# Design review: a nanobody against transcription elongation factor A protein 1-like

The target is transcription elongation factor A protein 1-like, from Euteleostomi.

Target sequence: MAKNQEVEYIAKKLDKMVHKKNTDGALDLLRELKNIKMSLETLQSTRVGMSVNAVRKHSSEEEVQTLAKVLIKSWKKLLDGAEGKPEEKEKKNEDSPVRSSSTSKGSDSTEKRSVAH

Starting nanobody: QVQLVESGGALVQPGGSLRLSCAASGFTITNQVMRWYRQAPGKEREWVAGILVNMDLISYEDSVKGRFTISRDDARNTVYLQMNSLKPEDTAVYYCAALVLLSRDTGEVYTYWGQGTQVTVSS

Structure prediction before any mutation:
Amino acid sequence: MAKNQEVEYIAKKLDKMVHKKNTDGALDLLRELKNIKMSLETLQSTRVGMSVNAVRKHSSEEEVQTLAKVLIKSWKKLLDGAEGKPEEKEKKNEDSPVRSSSTSKGSDSTEKRSVAH
Amino acid sequence: QVQLVESGGALVQPGGSLRLSCAASGFTITNQVMRWYRQAPGKEREWVAGILVNMDLISYEDSVKGRFTISRDDARNTVYLQMNSLKPEDTAVYYCAALVLLSRDTGEVYTYWGQGTQVTVSS
Repeated sequence: MAKNQEVEYIAKKLDKMVHKKNTDGALDLLRELKNIKMSLETLQSTRVGMSVNAVRKHSSEEEVQTLAKVLIKSWKKLLDGAEGKPEEKEKKNEDSPVRSSSTSKGSDSTEKRSVAH
Repeated sequence: QVQLVESGGALVQPGGSLRLSCAASGFTITNQVMRWYRQAPGKEREWVAGILVNMDLISYEDSVKGRFTISRDDARNTVYLQMNSLKPEDTAVYYCAALVLLSRDTGEVYTYWGQGTQVTVSS
């Protein structure tokens, strides 16, 4: 997916900055990440979580540290099983014509309780 | 074939401790989201804790923060839930769940569940 490729590209750039011990430009990359709607799938398929955390740990600039913390905190919410209730199979037998193979964020069909209706 | 097997549930007194294990097979936990849920009699299943393994990104439900700790052992392909300061309201069947990325190309994710392990906290 193009979004996952974009995210992985940003992650690699952040990793390079940390390796060189020079995080100039990291703030702009973190702002790009903030404008991307993150999903658990993207966090699972890229290294961006590790890259942002490494920037947070190694940057001496407070604004970079703060934005990295904000991003990580927002991504922790994606782990909540109470949030992003899995897609609900509410007895609809029709699928959307604009469909996608990717289903998404916090999703799962394994919670059969929503099907009981 | 994916399988999750929970173990470590027992009867304990209030204030006691238990460590639950979730042994995974059929996939490697390294890049996956692993979660613990619990279900008390007559109640809906509730989320307890989650971890994105590759970065140790961890989140807890408020009522267990400071008492429960999720962790992992990559060599054993296993996730743990250390439960301290147990209370009667922690009595439940505890379930492990895995959100497994089936295809990086499509982003397809499937959730697998274990069969559960019983934790009983009573005086």

All structures and binding effects described here are computed predictions, not laboratory measurements.

## The binder's face toward target Leu79

The first design, R35E+Y110H (numbered sequentially along the chain), is computed to be strongly unfavorable relative to the start. Arg35 in the binder's CDR1 originally hydrogen-bonds to the backbone of target Leu78 and Leu79, while Tyr110 in CDR3 has no stable contact. The variant cannot be placed reliably on the target. Glutamate cannot donate arginine's hydrogen bonds, a plausible cause, but the two substitutions are not tested separately.

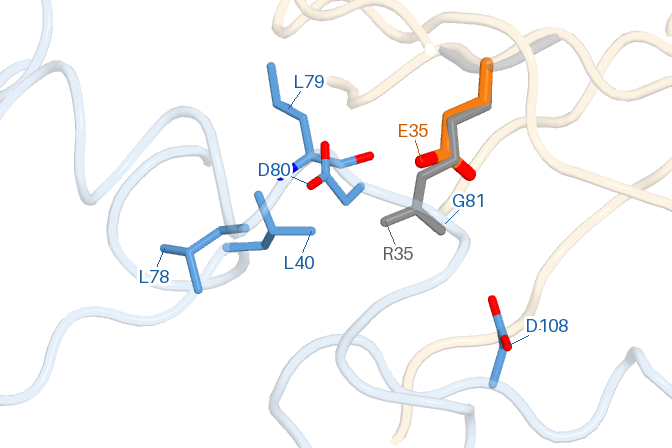
R35E laid onto the earlier pose, with the old side chain gray, the new one orange, and target residues including Leu78, Leu79 and Asp80 blue. The close-ups each come from a single predicted structure, whose polar contacts are dashed; the text counts only contacts that most of the models share.

G50K, in CDR2 of the starting design, is also computed to be strongly unfavorable. Binder Gly50 only grazes target Leu79, and with lysine no dependable binding arrangement emerges. There is probably little room for a long, charged side chain beside this hydrophobic residue.

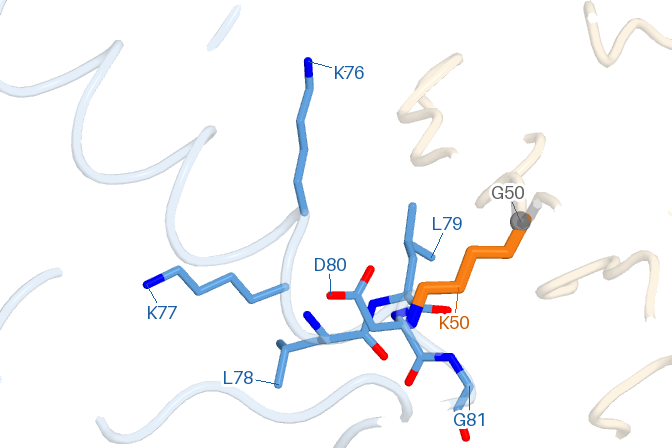
G50K laid onto the earlier pose, beside the target stretch from Lys76 to Gly81.

## CDR2 and the surrounding loops

Shortening a CDR2 side chain with L52V is computed to be unfavorable. Binder Leu52 rests against target Leu43, whereas valine meets target Leu79 in a shifted pose. Binder Trp47 gains a hydrogen bond to the Leu79 backbone, but binder Arg35 and Val33 lose their hold on that residue, and binder Met55 leaves target Met50. Valine may be too short to reach Leu43.

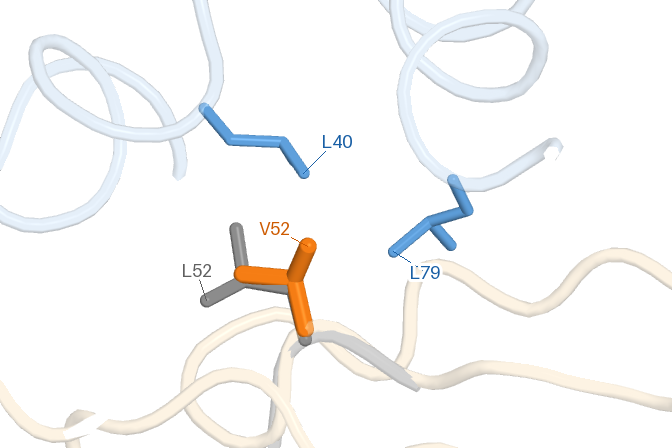
L52V near target Leu40 and Leu79, with the old binder laid onto the new pose.

For I58L, the computed effect is unfavorable. Ile58 in CDR2 lightly brushes target Lys76 and Leu79. With leucine the binder moves, forming a hydrogen bond from this position's backbone to Lys76, while its Met55 separates from target Met50. These contacts do not clearly explain the setback.

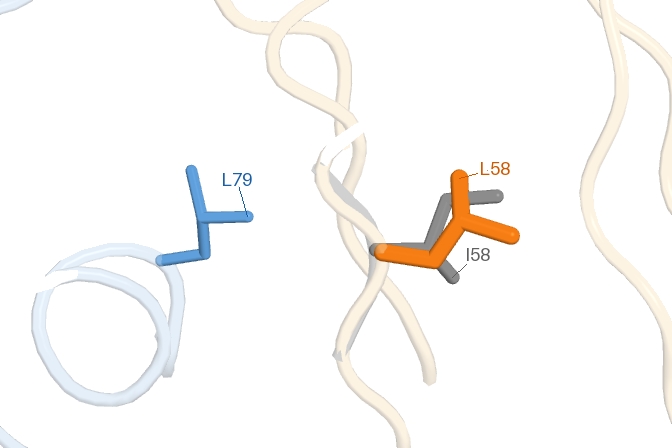
I58L near target Leu79, with the old binder laid onto the new pose.

T106H is computed to be roughly neutral, so the start remains the best design so far. Thr106 in CDR3 has no persistent partner, and histidine only skims target Glu41. Binder Met55 again parts from target Met50, which suggests that this loss alone costs little.

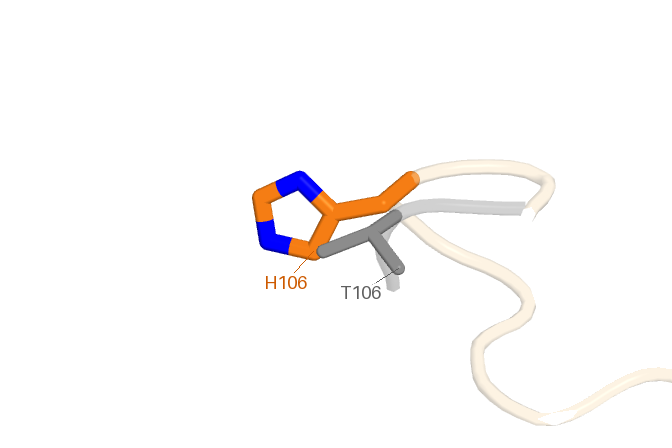
T106H, with no target residue close enough to be drawn.

The isomeric substitution L52I is computed to be unfavorable. Isoleucine keeps leucine's contact with target Leu43 and adds target Leu79. As the pose adjusts, binder Trp47 gains its hydrogen bond to the Leu79 backbone, but binder Val33 and Leu57 stop packing against Leu79. Branching near the backbone may disturb the fit of these neighbors.

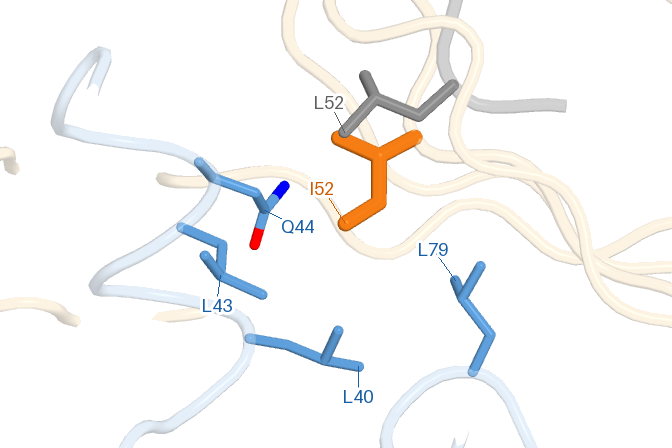
L52I among target Leu40, Leu43, Gln44 and Leu79.

In CDR1, V33K is computed to be highly unfavorable. Binder Val33 nestles against target Leu40, Gln44 and Leu79, and the lysine variant has no trustworthy pose. The likely difficulty is fitting a longer side chain, along with its charge, into a largely nonpolar space.

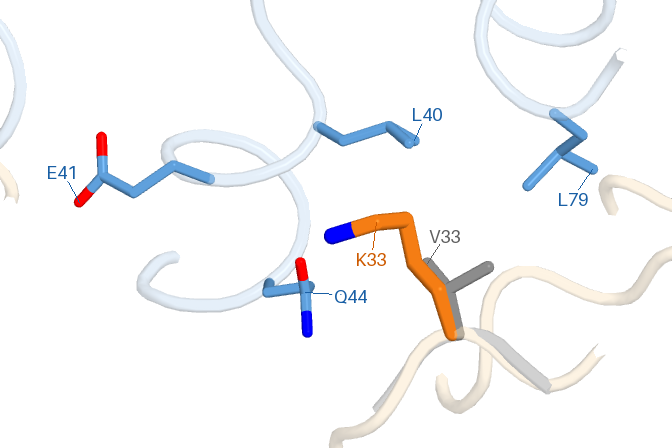
V33K laid onto the earlier pose, near target Leu40, Glu41, Gln44 and Leu79.

L52F has an unfavorable computed effect as well. The ring retains the contact with target Leu43 and reaches target Gln44. In the altered pose, binder Trp47 bonds to the backbone of target Leu79, and binder Met55 loses target Met50. Since smaller, isomeric and larger hydrophobic residues all fall short, this site appears to prefer leucine's particular shape.

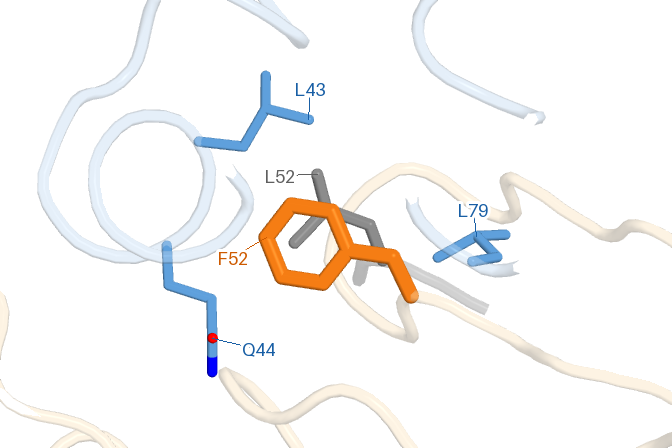
L52F beside target Leu43, Gln44 and Leu79.

## CDR3 and the target helix around Gln44

V109T is computed to be favorable and replaces the start as the best design so far. Val109 in CDR3 lies against target Glu41, whereas threonine makes only glancing contact with target Gln44 and Arg113. The binder resettles so that its Leu101 packs against Gln44 and its Trp47 hydrogen-bonds to the backbone of target Leu79. A hydroxyl may suit these polar surroundings better than a methyl group. The Trp47 bond also appears in unfavorable designs, so it is an incomplete explanation.

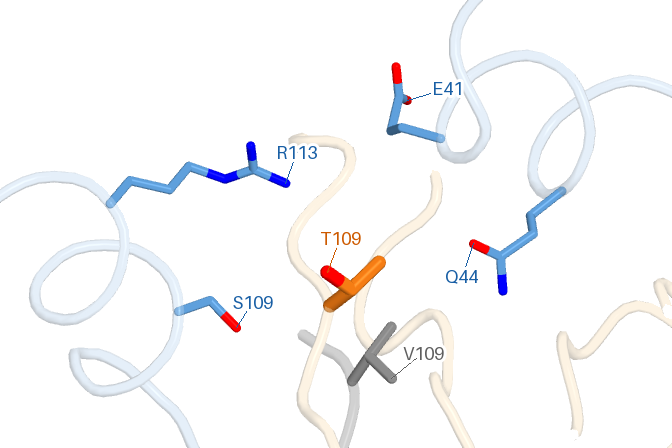
V109T with target Glu41, Gln44, Ser109 and Arg113.

Added to the V109T design, L101S is computed to be strongly unfavorable and is dropped. Leu101 in CDR3 covers target Gln44 and Ser45, while serine scarcely reaches Gln44 and the pose changes. Although both partners are polar, this patch seems to need a side chain large enough to lie across it.

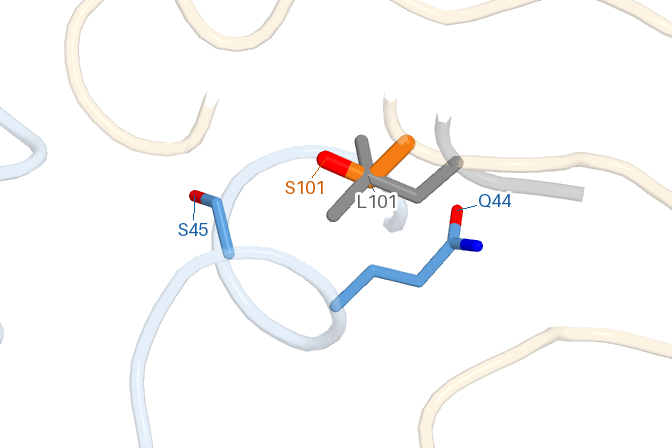
L101S opposite target Gln44 and Ser45.

The computed effect of L99R is favorable, and it joins V109T in the best design so far. Leu99 in CDR3 contacts target Leu40 and hydrogen-bonds through its backbone to target Gln44. Arginine preserves these interactions and adds packing and a side-chain hydrogen bond to Gln44, while binder framework residue Tyr37 moves against target Gly84. Arginine's hydrocarbon stem probably stands in for leucine, leaving its polar tip to engage the glutamine.

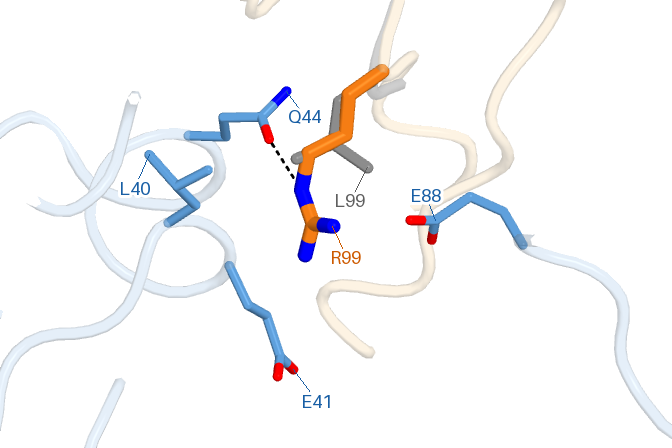
L99R with target Leu40, Glu41, Gln44 and Glu88.

## The hydrophobic center

On the V109T+L99R background, L57D is computed to be highly unfavorable. Leu57 in CDR2 sits against target Ile72, Trp75, Lys76 and Leu79, and with aspartate no convincing complex is predicted. Despite the nearby lysine, a short carboxylate probably sacrifices hydrophobic packing and is costly to remove from water.

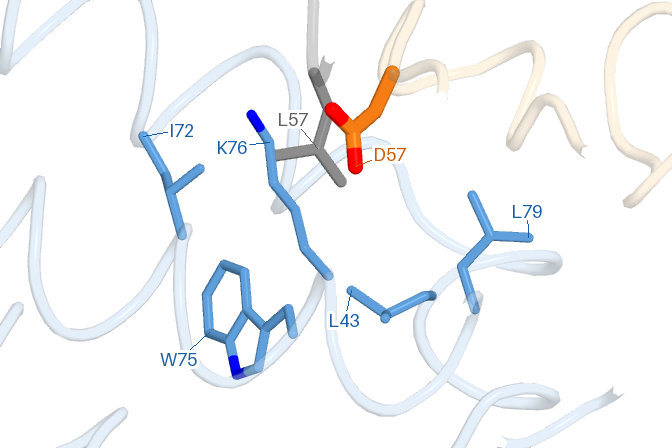
L57D among target Leu43, Ile72, Trp75, Lys76 and Leu79.

V33Y is computed to be unfavorable and is likewise left behind. Tyrosine keeps valine's contacts with target Leu40 and Leu79, gives up target Gln44, and hydrogen-bonds to the Leu79 backbone. However, binder Arg35 loses its bonds to the backbone of target Leu78 and Leu79, and binder Tyr37 leaves target Gly84. Together with V33K, this suggests that larger side chains here crowd out useful neighboring interactions.

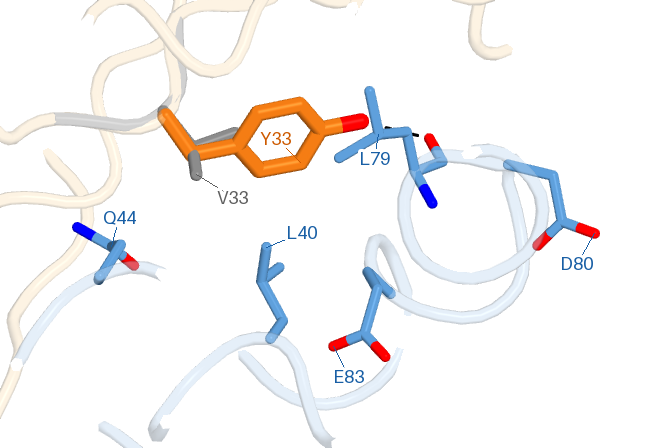
V33Y near target Leu40, Gln44, Leu79 and Asp80, with the old binder laid onto the new pose.

## The rim of the interface

With T106L, the computed result is essentially unchanged, and the substitution is not kept. Neither threonine nor leucine at this CDR3 position holds a lasting contact, which fits the indifference to histidine. Binder Tyr37 slips away from target Gly84 at no evident cost.

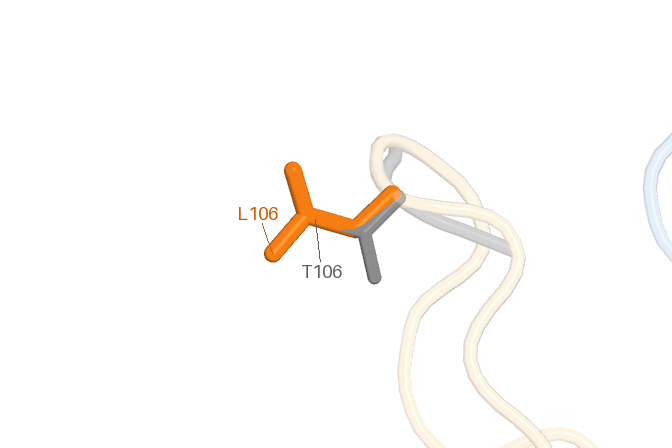
T106L, with no target residue near enough to appear.

G107N is computed to be neutral too, leaving V109T+L99R as the best design so far. Gly107 in CDR3 just brushes target Glu41 and Ser45. Asparagine packs against Glu41 and hydrogen-bonds to target Asn4 and Ser45, and the backbone of binder Arg104 also bonds to Asn4, while binder Arg99 loses its packing against target Gln44. The new bonds may do little more than replace bonds to water.

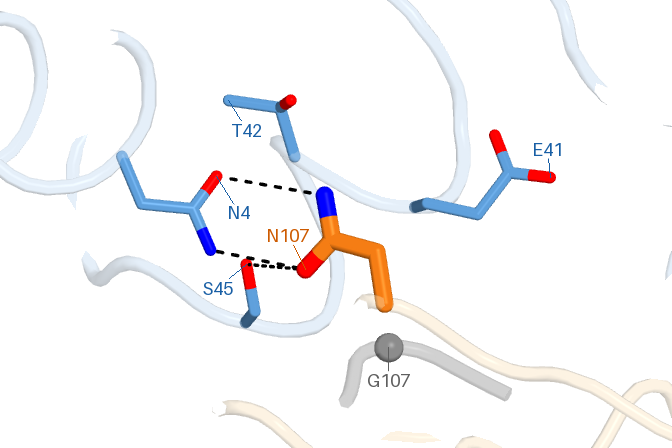
G107N with target Asn4, Glu41, Thr42 and Ser45.

N31D+M55F is computed to be favorable, and both substitutions are carried forward. In CDR1, Asp31 keeps the backbone hydrogen bond that Asn31 makes to target Gln44 and adds a salt bridge with target Arg47. In CDR2, Phe55 retains methionine's contacts with target Gly49 and Ile72 and also covers target Met50. The pose shifts, taking binder Tyr37 off target Gly84 and bringing binder Arg104 against Arg47 despite their like charges. Charge pairing and broader hydrophobic packing could each help, but their contributions cannot be separated.

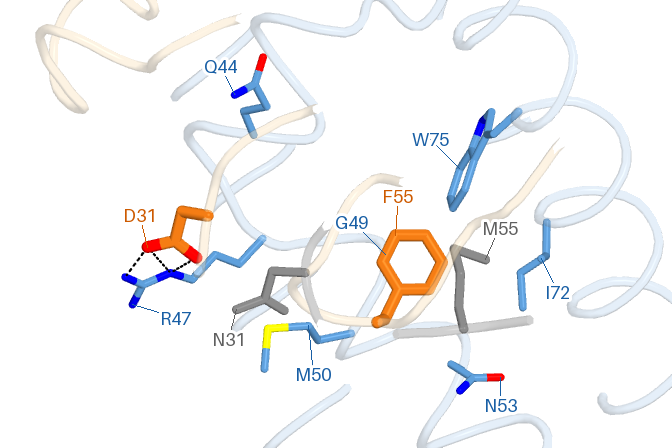
N31D+M55F with target residues including Gln44, Arg47, Gly49, Met50 and Ile72.

## The interface as a whole

The best design overall is N31D+M55F+L99R+V109T. It is computed to be strongly favorable relative to the start, and its interface is predicted with confidence.

Final nanobody: QVQLVESGGALVQPGGSLRLSCAASGFTITDQVMRWYRQAPGKEREWVAGILVNFDLISYEDSVKGRFTISRDDARNTVYLQMNSLKPEDTAVYYCAARVLLSRDTGETYTYWGQGTQVTVSS

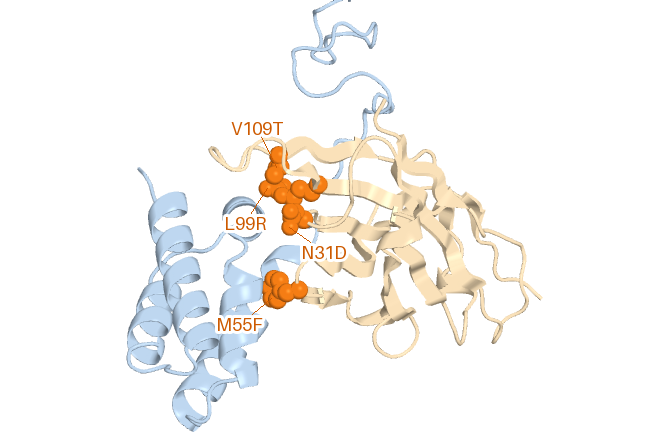
The whole final complex, with the target pale blue, the binder pale orange, and side chains that differ from the start as orange spheres.

The predictions favor closely fitted aliphatic side chains over the target's hydrophobic surface of Leu40, Leu43, Trp75 and Leu79. On the binder, that means a compact Val33 and leucines at 52 and 57, with Gly50 left small. Beside them, binder Arg35 and Trp47 supply hydrogen bonds to the target backbone around Leu79, where a helix ends.

Target Gln44 is the other focus, engaged by binder Asp31, Gln32, Arg99 and Leu101. Here the predictions favor leucine's bulk at binder position 101, a long hydrogen-bond donor at 99 and a small polar residue at 109. An acid at 31 facing target Arg47 and an aromatic ring at 55 over target Met50 are supported as a pair.

The substitutions tried at binder positions 106 and 107 offer no predicted gain, even when they add hydrogen bonds. Above all, the predictions argue against placing charge in the hydrophobic center at binder positions 33, 50 or 57, or trimming Leu101 to serine. They also disfavor reshaping Leu52 or Ile58, and adding bulk that displaces Arg35 from the target backbone.